The nanobody described here covers a mixed surface on an MPN domain-containing protein from Sphingomonas. The site combines a largely nonpolar helix near the N-terminus, hydrophobic side chains from neighboring strands, and loops that present an aspartate and an arginine. All structures and all effects on binding are computed, and none has been measured.

Target sequence: MIDPLMIGLFAPISRAATEVAAFAYLDAGGRLLALRHVPSGEALRVEVPIRTIAGDALAFGADLVVMAHNHPSGDAEPSRDDLMATRRIATALEALGIRLVDHLVLAGDAVTSLRARGLI

Starting nanobody sequence: DVQLVESGGGSVQAGGSLRLSCAASGKTSSIKVIGWFRQAPGKEREGVAAGRSDGGSTYYADSVKGRFTVSLDNAENTVYLQMNSLKPEDTALYYCAALKDIILNSGDPTLYEYWGQGTQVTVSS

The predicted pose of the binder on its target:
Amino acid sequence: MIDPLMIGLFAPISRAATEVAAFAYLDAGGRLLALRHVPSGEALRVEVPIRTIAGDALAFGADLVVMAHNHPSGDAEPSRDDLMATRRIATALEALGIRLVDHLVLAGDAVTSLRARGLI
Amino acid sequence: DVQLVESGGGSVQAGGSLRLSCAASGKTSSIKVIGWFRQAPGKEREGVAAGRSDGGSTYYADSVKGRFTVSLDNAENTVYLQMNSLKPEDTALYYCAALKDIILNSGDPTLYEYWGQGTQVTVSS
């Protein structure tokens, strides 16, 4: 399970009325460099902004990324689209030598870790 | 530019309780994470608990979860570690530590910037 302090960084989006994604960019030691939100009502569509995510990771000098998004429905189960988007983002970051550490799905107080589920 | 002073250590029988204090002074407004660590003789220093300075989320090592509680007193710049149901294996030198950054693994001592001198906790069977 990912560190609760890291999960707490994403608390502001957990109860958002629309889907919001957020990305924590970290150095090799796991220190937070930046936290960015992706303003999207359907935050993790297949075409969601890999260019932006990769560009931010490089600009901040990140070695590690943790991502999260919320489900306003209250259901923290990842969708097939969530899984596909996660895989594409992880592949793009890996090509740049950057590791996607985890993807958290937030729904109120519920948290699902894709890493813990073996899905990444 | 930050100083940390632990207090509250001592000797107690198994099953007992102790409350440790960590008083912070200096440029404390920049601190984002305060953690508790312990080191038993012959062992590596390990994370025990950590909390965000804003009172948000807290971390507990599995070995202490449900028995130890972190709390803050921002007015006095003090962090407490309430230790209940103490066991002989909790015997160690306990340190508080602080960071100006959020980190991925708050139990990793190698990333903490400021350290107290430590306070001894001894739990006898």
């Amino acid at each position: 399970m990912i560190d609760p302090l890291m999960i707490g960084l994403f608390a502001p989006i957990s109860r958002a009325a629309t889907e919001v994604a957020a990305f924590a960019y970290l150095d090799a030691g796991g220190r937070l460099l930046a936290l960015r939100h992706v303003p999207s009502g359907e935050a993790l569509r297949v075409e969601v902004p890999i260019r932006t995510i990769a560009g931010d990771a490089l600009a901040f000098g990140a070695d590690l990324v943790v991502m999260a998004h919320n489900h306003p429905s209250g259901d923290a189960e990842p969708s097939r689209d969530d899984l596909m988007a996660t895989r594409r983002i992880a592949t793009a970051l890996e090509a740049l030598g950057i590791r996607l550490v985890d993807h958290l799905v937030l729904a109120g107080d519920a948290v699902t870790s894709l890493r813990a589920r073996g899905l990444i | 530019d930050v100083q940390l002073v632990e207090s509250g250590g001592g000797s107690v029988q198994a099953g007992g309780s102790l409350r440790l204090s960590c008083a912070a002074s200096g440029k404390t407004s920049s601190i984002k994470v305060i953690g508790w660590f312990r080191q038993a003789p012959g062992k590596e220093r390990e994370g025990v608990a950590a909390g965000r300075s804003d009172g948000g989320s807290t971390y507990y090592a599995d070995s202490v979860k449900g028995r130890f509680t972190v709390s803050l007193d921002n007015a006095e710049n003090t962090v407490y570690l309430q230790m209940n149901s103490l066991k002989p294996e909790d015997t160690a030198l306990y340190y508080c530590a602080a960071l100006k950054d959020i980190i991925l693994n708050s139990g990793d001592p190698t990333l903490y910037e400021y350290w107290g001198q430590g306070t001894q906790v001894t739990v006898s069977s």

Residues are numbered sequentially along each chain, without an antibody numbering scheme. In the starting model, binder Val33 (CDR1) and Arg52 (CDR2) rest against target Leu5, while Tyr59 lies against target Pro4 and Ser57 hydrogen-bonds to that proline's backbone. In CDR3, Asp101 forms a salt bridge with target Arg31, which Ile103 also contacts. Binder Ile102 and Leu104 pair their backbones with target Leu32 and Gly30, respectively, and Ser106 hydrogen-bonds to target Asp3. Each step compares one substitution with the current lead, initially the starting design.

Step 1, N105D in CDR3, is predicted to destabilize the complex severely. Binder Asn105 only grazes target Asp3, and the aspartate variant cannot be placed reliably on the target. Because the two side chains are similar in size, repulsion between the new carboxylate and Asp3 is a plausible cause.

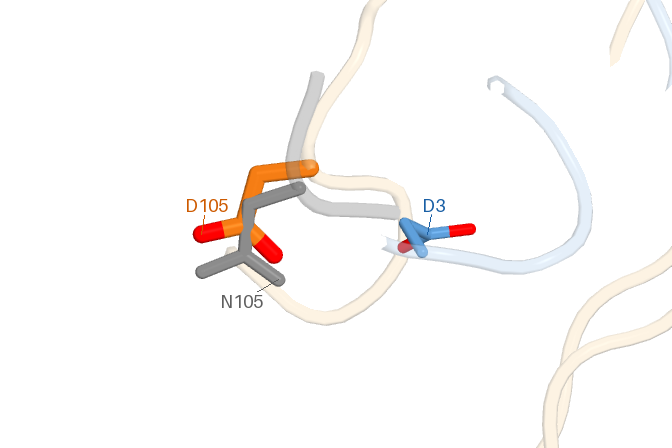
N105D overlaid on the earlier pose near target Asp3, with the old side chain in gray, the new one in orange and the target in blue. These views use one predicted model apiece and draw its polar contacts as dashes; the text goes by what most predictions agree on, which may be fewer bonds.

In step 2, S106Y in CDR3 ranks lower than the current lead. Binder Ser106 hydrogen-bonds to target Asp3 through its backbone and its side chain, whereas the tyrosine variant has no well-defined binding mode. The ring probably carries the hydroxyl too far out and may crowd the start of the target helix.

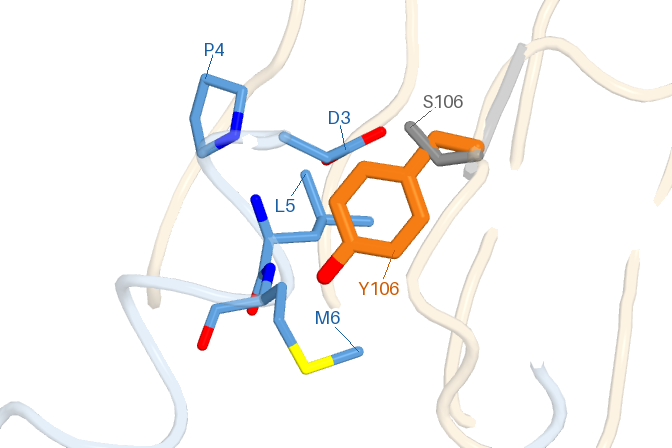
S106Y overlaid on the earlier pose, with target Asp3, Pro4, Leu5 and Met6.

Step 3 tests S106D, which is predicted to weaken binding greatly. The placement of this variant is also uncertain. Aspartate is much smaller than tyrosine, so charge is the likelier problem: a hydroxyl able to donate a hydrogen bond to target Asp3 gives way to a group that would repel it.

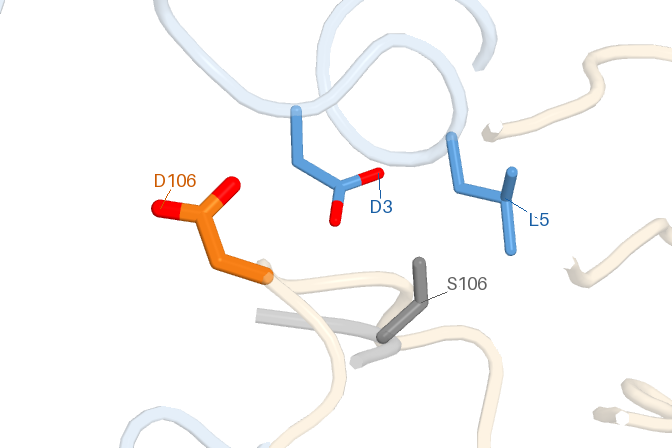
S106D overlaid on the earlier pose, with target Asp3 and Leu5.

The CDR3 substitution I102L, in step 4, is predicted to be damaging. Binder Ile102 sits against target Leu9 and Leu32 and pairs with the Leu32 backbone, but the leucine model is too uncertain to assign contacts. Size and hydrophobicity are conserved, which suggests that shape matters, perhaps because β-branching favors an extended backbone.

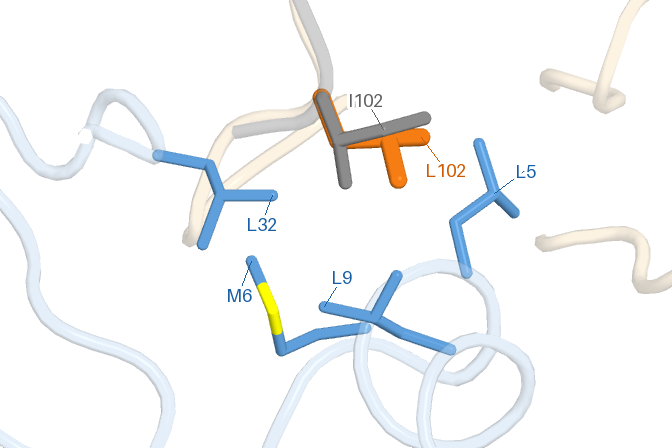
I102L with target Leu5, Met6, Leu9 and Leu32.

In step 5, I102D ranks lower. No dependable arrangement of the complex emerges. A carboxylate between target Leu9 and Leu32 would presumably shed water without finding a polar partner, while giving up the nonpolar contact that isoleucine provides.

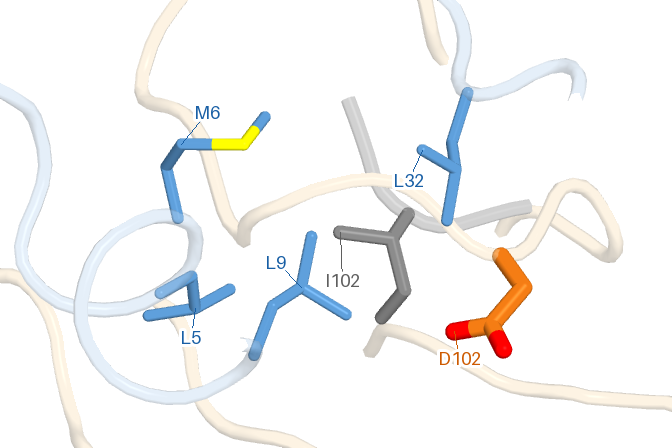
I102D overlaid on the earlier pose, with target Leu5, Met6, Leu9 and Leu32.

Step 6 introduces G51W in CDR2 and is predicted to be highly damaging. Binder Gly51 makes only marginal contact with target Leu5, and the tryptophan variant has no trustworthy position on the target. The contacts do not explain the loss, although a bulky indole might disturb the nanobody's own packing.

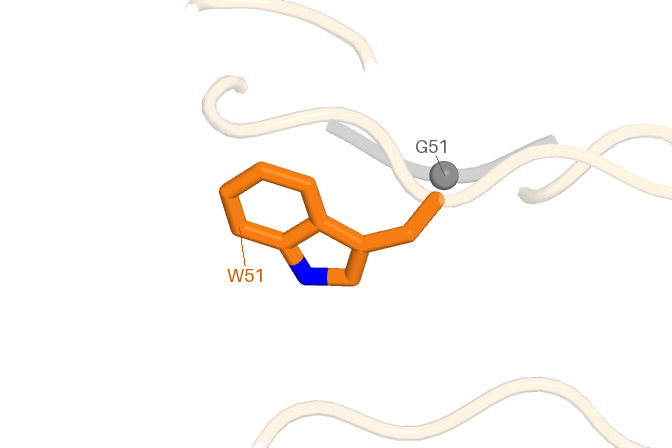
G51W overlaid on the earlier pose, with no target residue close enough to be drawn.

Step 7, I103V in CDR3, is predicted to stabilize the complex substantially. Binder Val103 lies against target Arg31 just as isoleucine does, while neighboring Ile102 loses its contact with target Leu9. These contacts do not account for so large a gain. Valine retains β-branching with one carbon fewer, which may let the paired backbones settle more comfortably. This variant becomes the current lead.

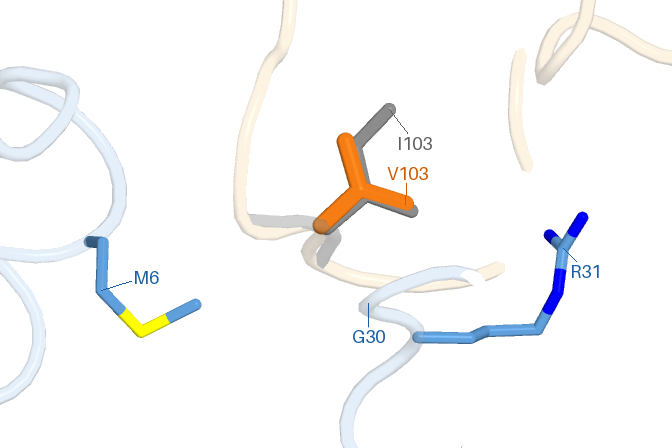
I103V with target Met6, Gly30 and Arg31.

In step 8, R52A in CDR2 is predicted to strengthen binding. Alanine preserves the contact that arginine makes with target Leu5, and binder Leu111 in CDR3 now reaches target Gly29. A methyl group appears sufficient beside this nonpolar helix, and it may avoid the cost of confining a long, charged side chain. R52A is carried forward with I103V.

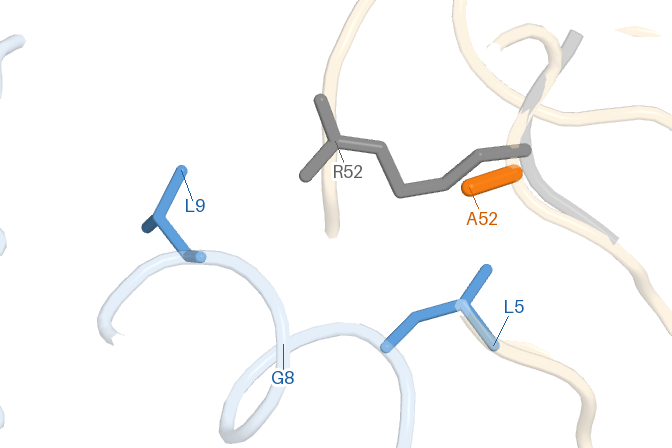
R52A with target Leu5, Gly8 and Leu9.

The CDR2 substitution T58S, in step 9, is predicted to be tolerated, with essentially no change in rank. Threonine and serine each merely brush target Pro4 and Leu5, so the threonine methyl group seems to contribute little. The current lead keeps Thr58.

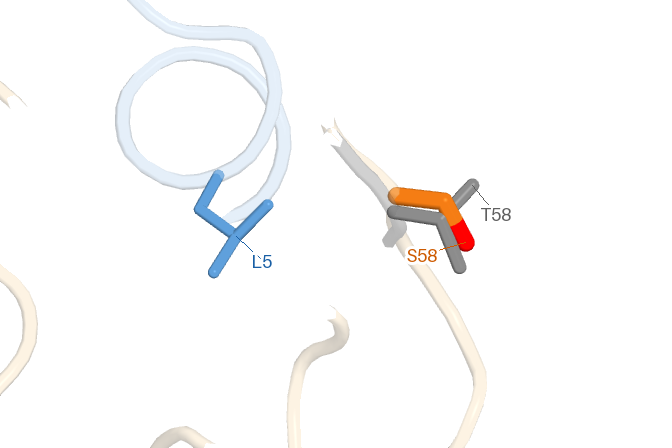
T58S with target Leu5.

Step 10 tests D101T in CDR3, and the variant ranks higher. Although binder Asp101 forms a salt bridge in the starting model, in the current lead it makes only a glancing contact with target Leu32. Threonine rests against target Arg31 and hydrogen-bonds to the Leu32 backbone. Its hydroxyl and methyl groups probably suit this loop better than a poorly engaged carboxylate. D101T joins I103V and R52A in the current lead.

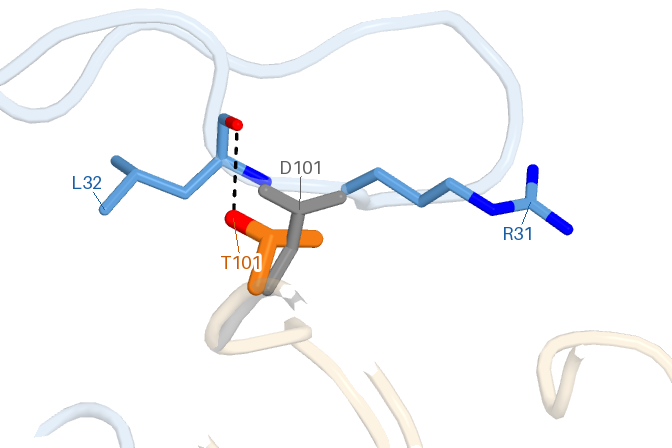
D101T with target Arg31 and Leu32.

In step 11, S106N ranks far lower. Asparagine retains the backbone and side-chain hydrogen bonds to target Asp3 and adds packing against Asp3 and Leu5, so the contacts alone do not explain the result. Taken with the tyrosine and aspartate variants, it suggests that this part of CDR3 accommodates side chains larger than serine poorly.

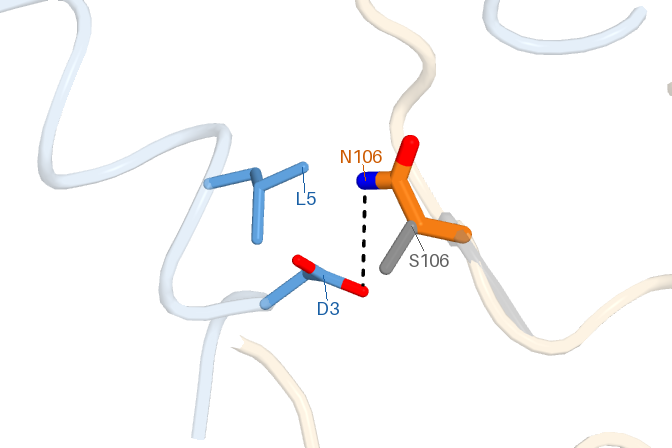
S106N with target Asp3 and Leu5.

Step 12, L111H in CDR3, is predicted to weaken binding. The binder backbone at this position still hydrogen-bonds to target Arg31, but the contact between leucine and target Gly29 disappears. The flat, more polar imidazole apparently offers nothing in exchange for that packing.

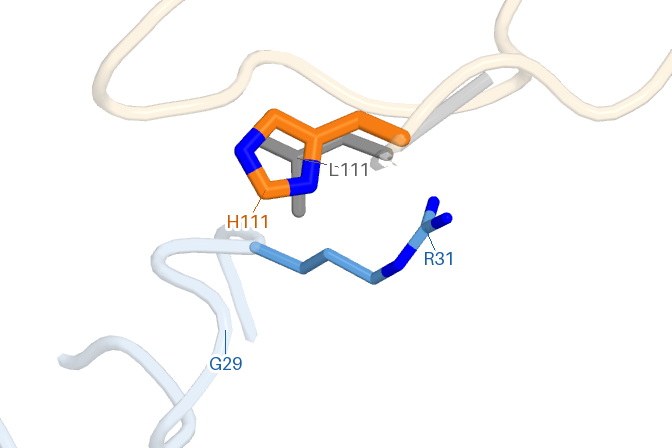
L111H with target Gly29 and Arg31.

With L111V, step 13 leaves the ranking about the same. Valine also gives up target Gly29 and keeps the backbone hydrogen bond, but unlike histidine it leans against target Arg31. One nonpolar contact may compensate for the other. Leu111 remains in the current lead.

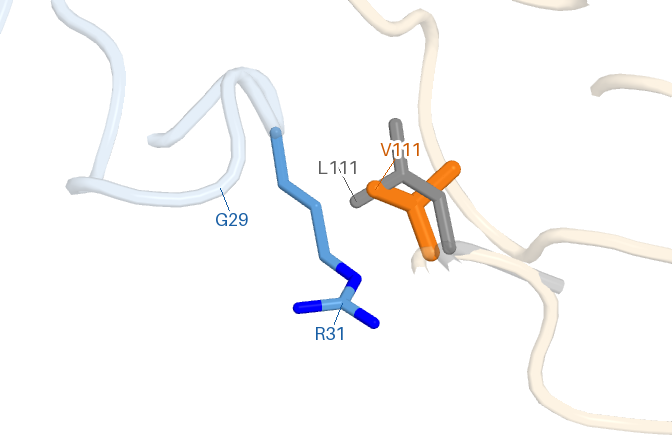
L111V with target Gly29 and Arg31.

Step 14 restores the starting residue through V103I and is predicted to destabilize the complex. Either side chain contacts target Arg31, so the reason again cannot be read from the contacts. The result agrees with step 7 and indicates that the preference for valine persists with Ala52 and Thr101 present in the binder.

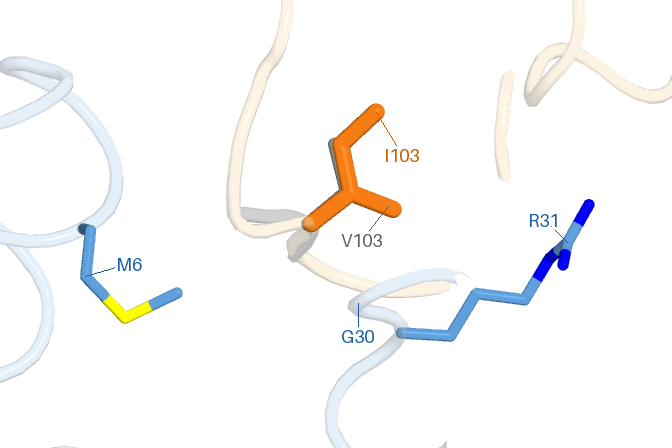
V103I with target Met6, Gly30 and Arg31.

In step 15, A52W in CDR2 ranks lower. Whereas alanine touches target Leu5, tryptophan extends to Leu9 as well and hydrogen-bonds to the Leu5 backbone. Binder Glu113 also gains a salt bridge with target Arg31. The added contacts do not explain the decline, but arginine and tryptophan both rank below alanine, which suggests that bulk beside the helix carries a cost.

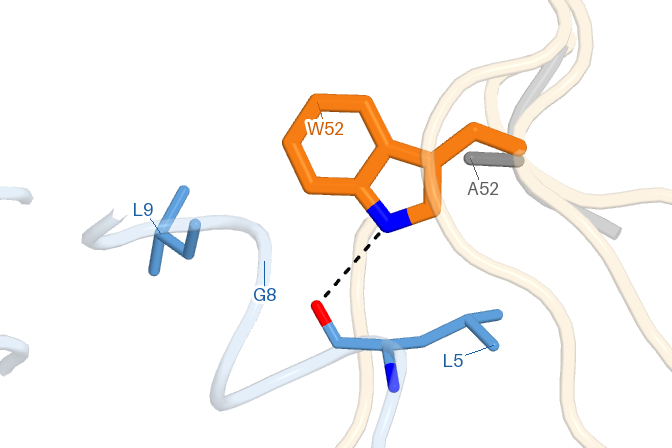
A52W with target Leu5, Gly8 and Leu9.

Step 16 introduces T101W in CDR3, which is predicted to weaken binding sharply. Tryptophan still lies against target Arg31 but lacks the hydrogen bond to the Leu32 backbone. Elsewhere, binder Ile102, Leu104 and Leu111 lose their contacts with target Met6, Leu26 and Gly29, respectively. Such scattered losses suggest that the indole shifts CDR3 out of register with the surface.

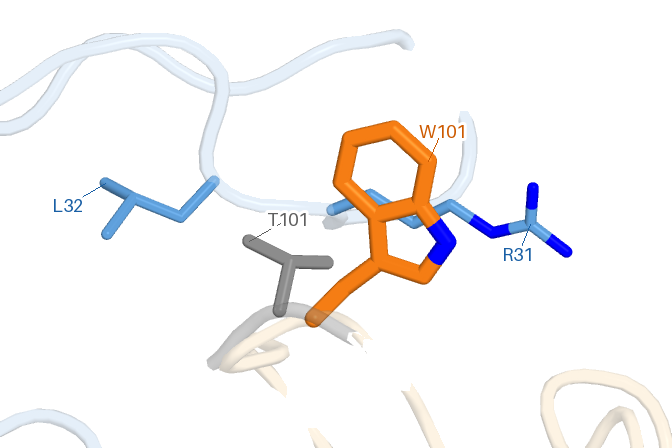
T101W with target Arg31 and Leu32.

The substitution L111W, in step 17, is predicted to be strongly damaging. Tryptophan keeps the contact with target Gly29 and the backbone hydrogen bond to target Arg31, and binder Glu113 gains a salt bridge to that arginine. Nothing in these contacts accounts for the loss. Given the histidine and valine results, the position may suit aliphatic side chains better than rigid rings.

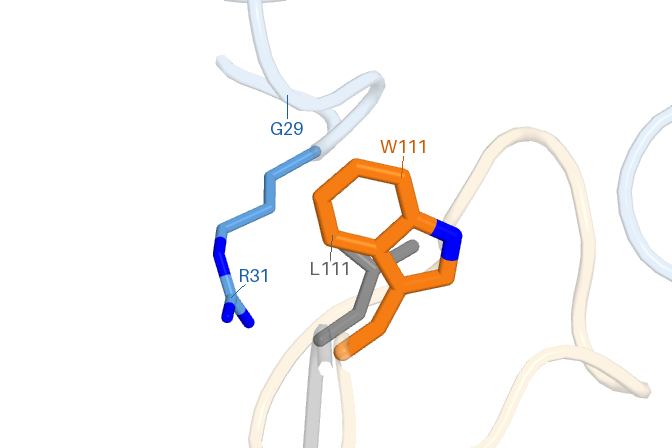
L111W with target Gly29 and Arg31.

The best design overall is the lead established in step 10, which carries R52A, D101T and I103V. It ranks far higher than the starting design, and its interface is predicted with confidence.

Final nanobody sequence: DVQLVESGGGSVQAGGSLRLSCAASGKTSSIKVIGWFRQAPGKEREGVAAGASDGGSTYYADSVKGRFTVSLDNAENTVYLQMNSLKPEDTALYYCAALKTIVLNSGDPTLYEYWGQGTQVTVSS

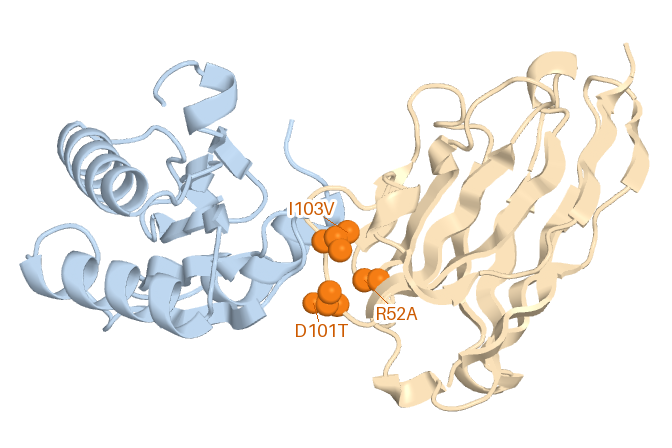
The whole final complex, with the target in pale blue, the binder in pale orange and the side chains that differ from the start as orange spheres.

Against this target, the predictions favor a binder whose CDR3 pairs with the backbone at target Gly30 and Leu32 and presents compact, mostly nonpolar side chains. Binder position 101 does best with threonine, which contacts target Arg31 and hydrogen-bonds to the Leu32 backbone. Position 102 favors isoleucine over leucine or aspartate against target Met6 and Leu32, and position 103 favors valine over isoleucine. Binder Leu104, which is not varied, supplies hydrophobic contact with target Met6, Leu26, Gly30 and Val101. Serine is preferred at binder position 106 as a small hydrogen-bonding partner for target Asp3, and either leucine or valine serves at position 111. Over the target helix, binder Val33, Ala52 and Ser57 meet Leu5 and Tyr59 covers Pro4, with small residues favored at binder positions 51 and 52.

The predictions disfavor negative charge at binder positions 105 and 106, near target Asp3, and at the hydrophobic position 102. They also argue against enlarging Ser106, placing histidine at position 111, or placing tryptophan at positions 51, 52, 101 or 111, even where the larger residue adds contacts in the model.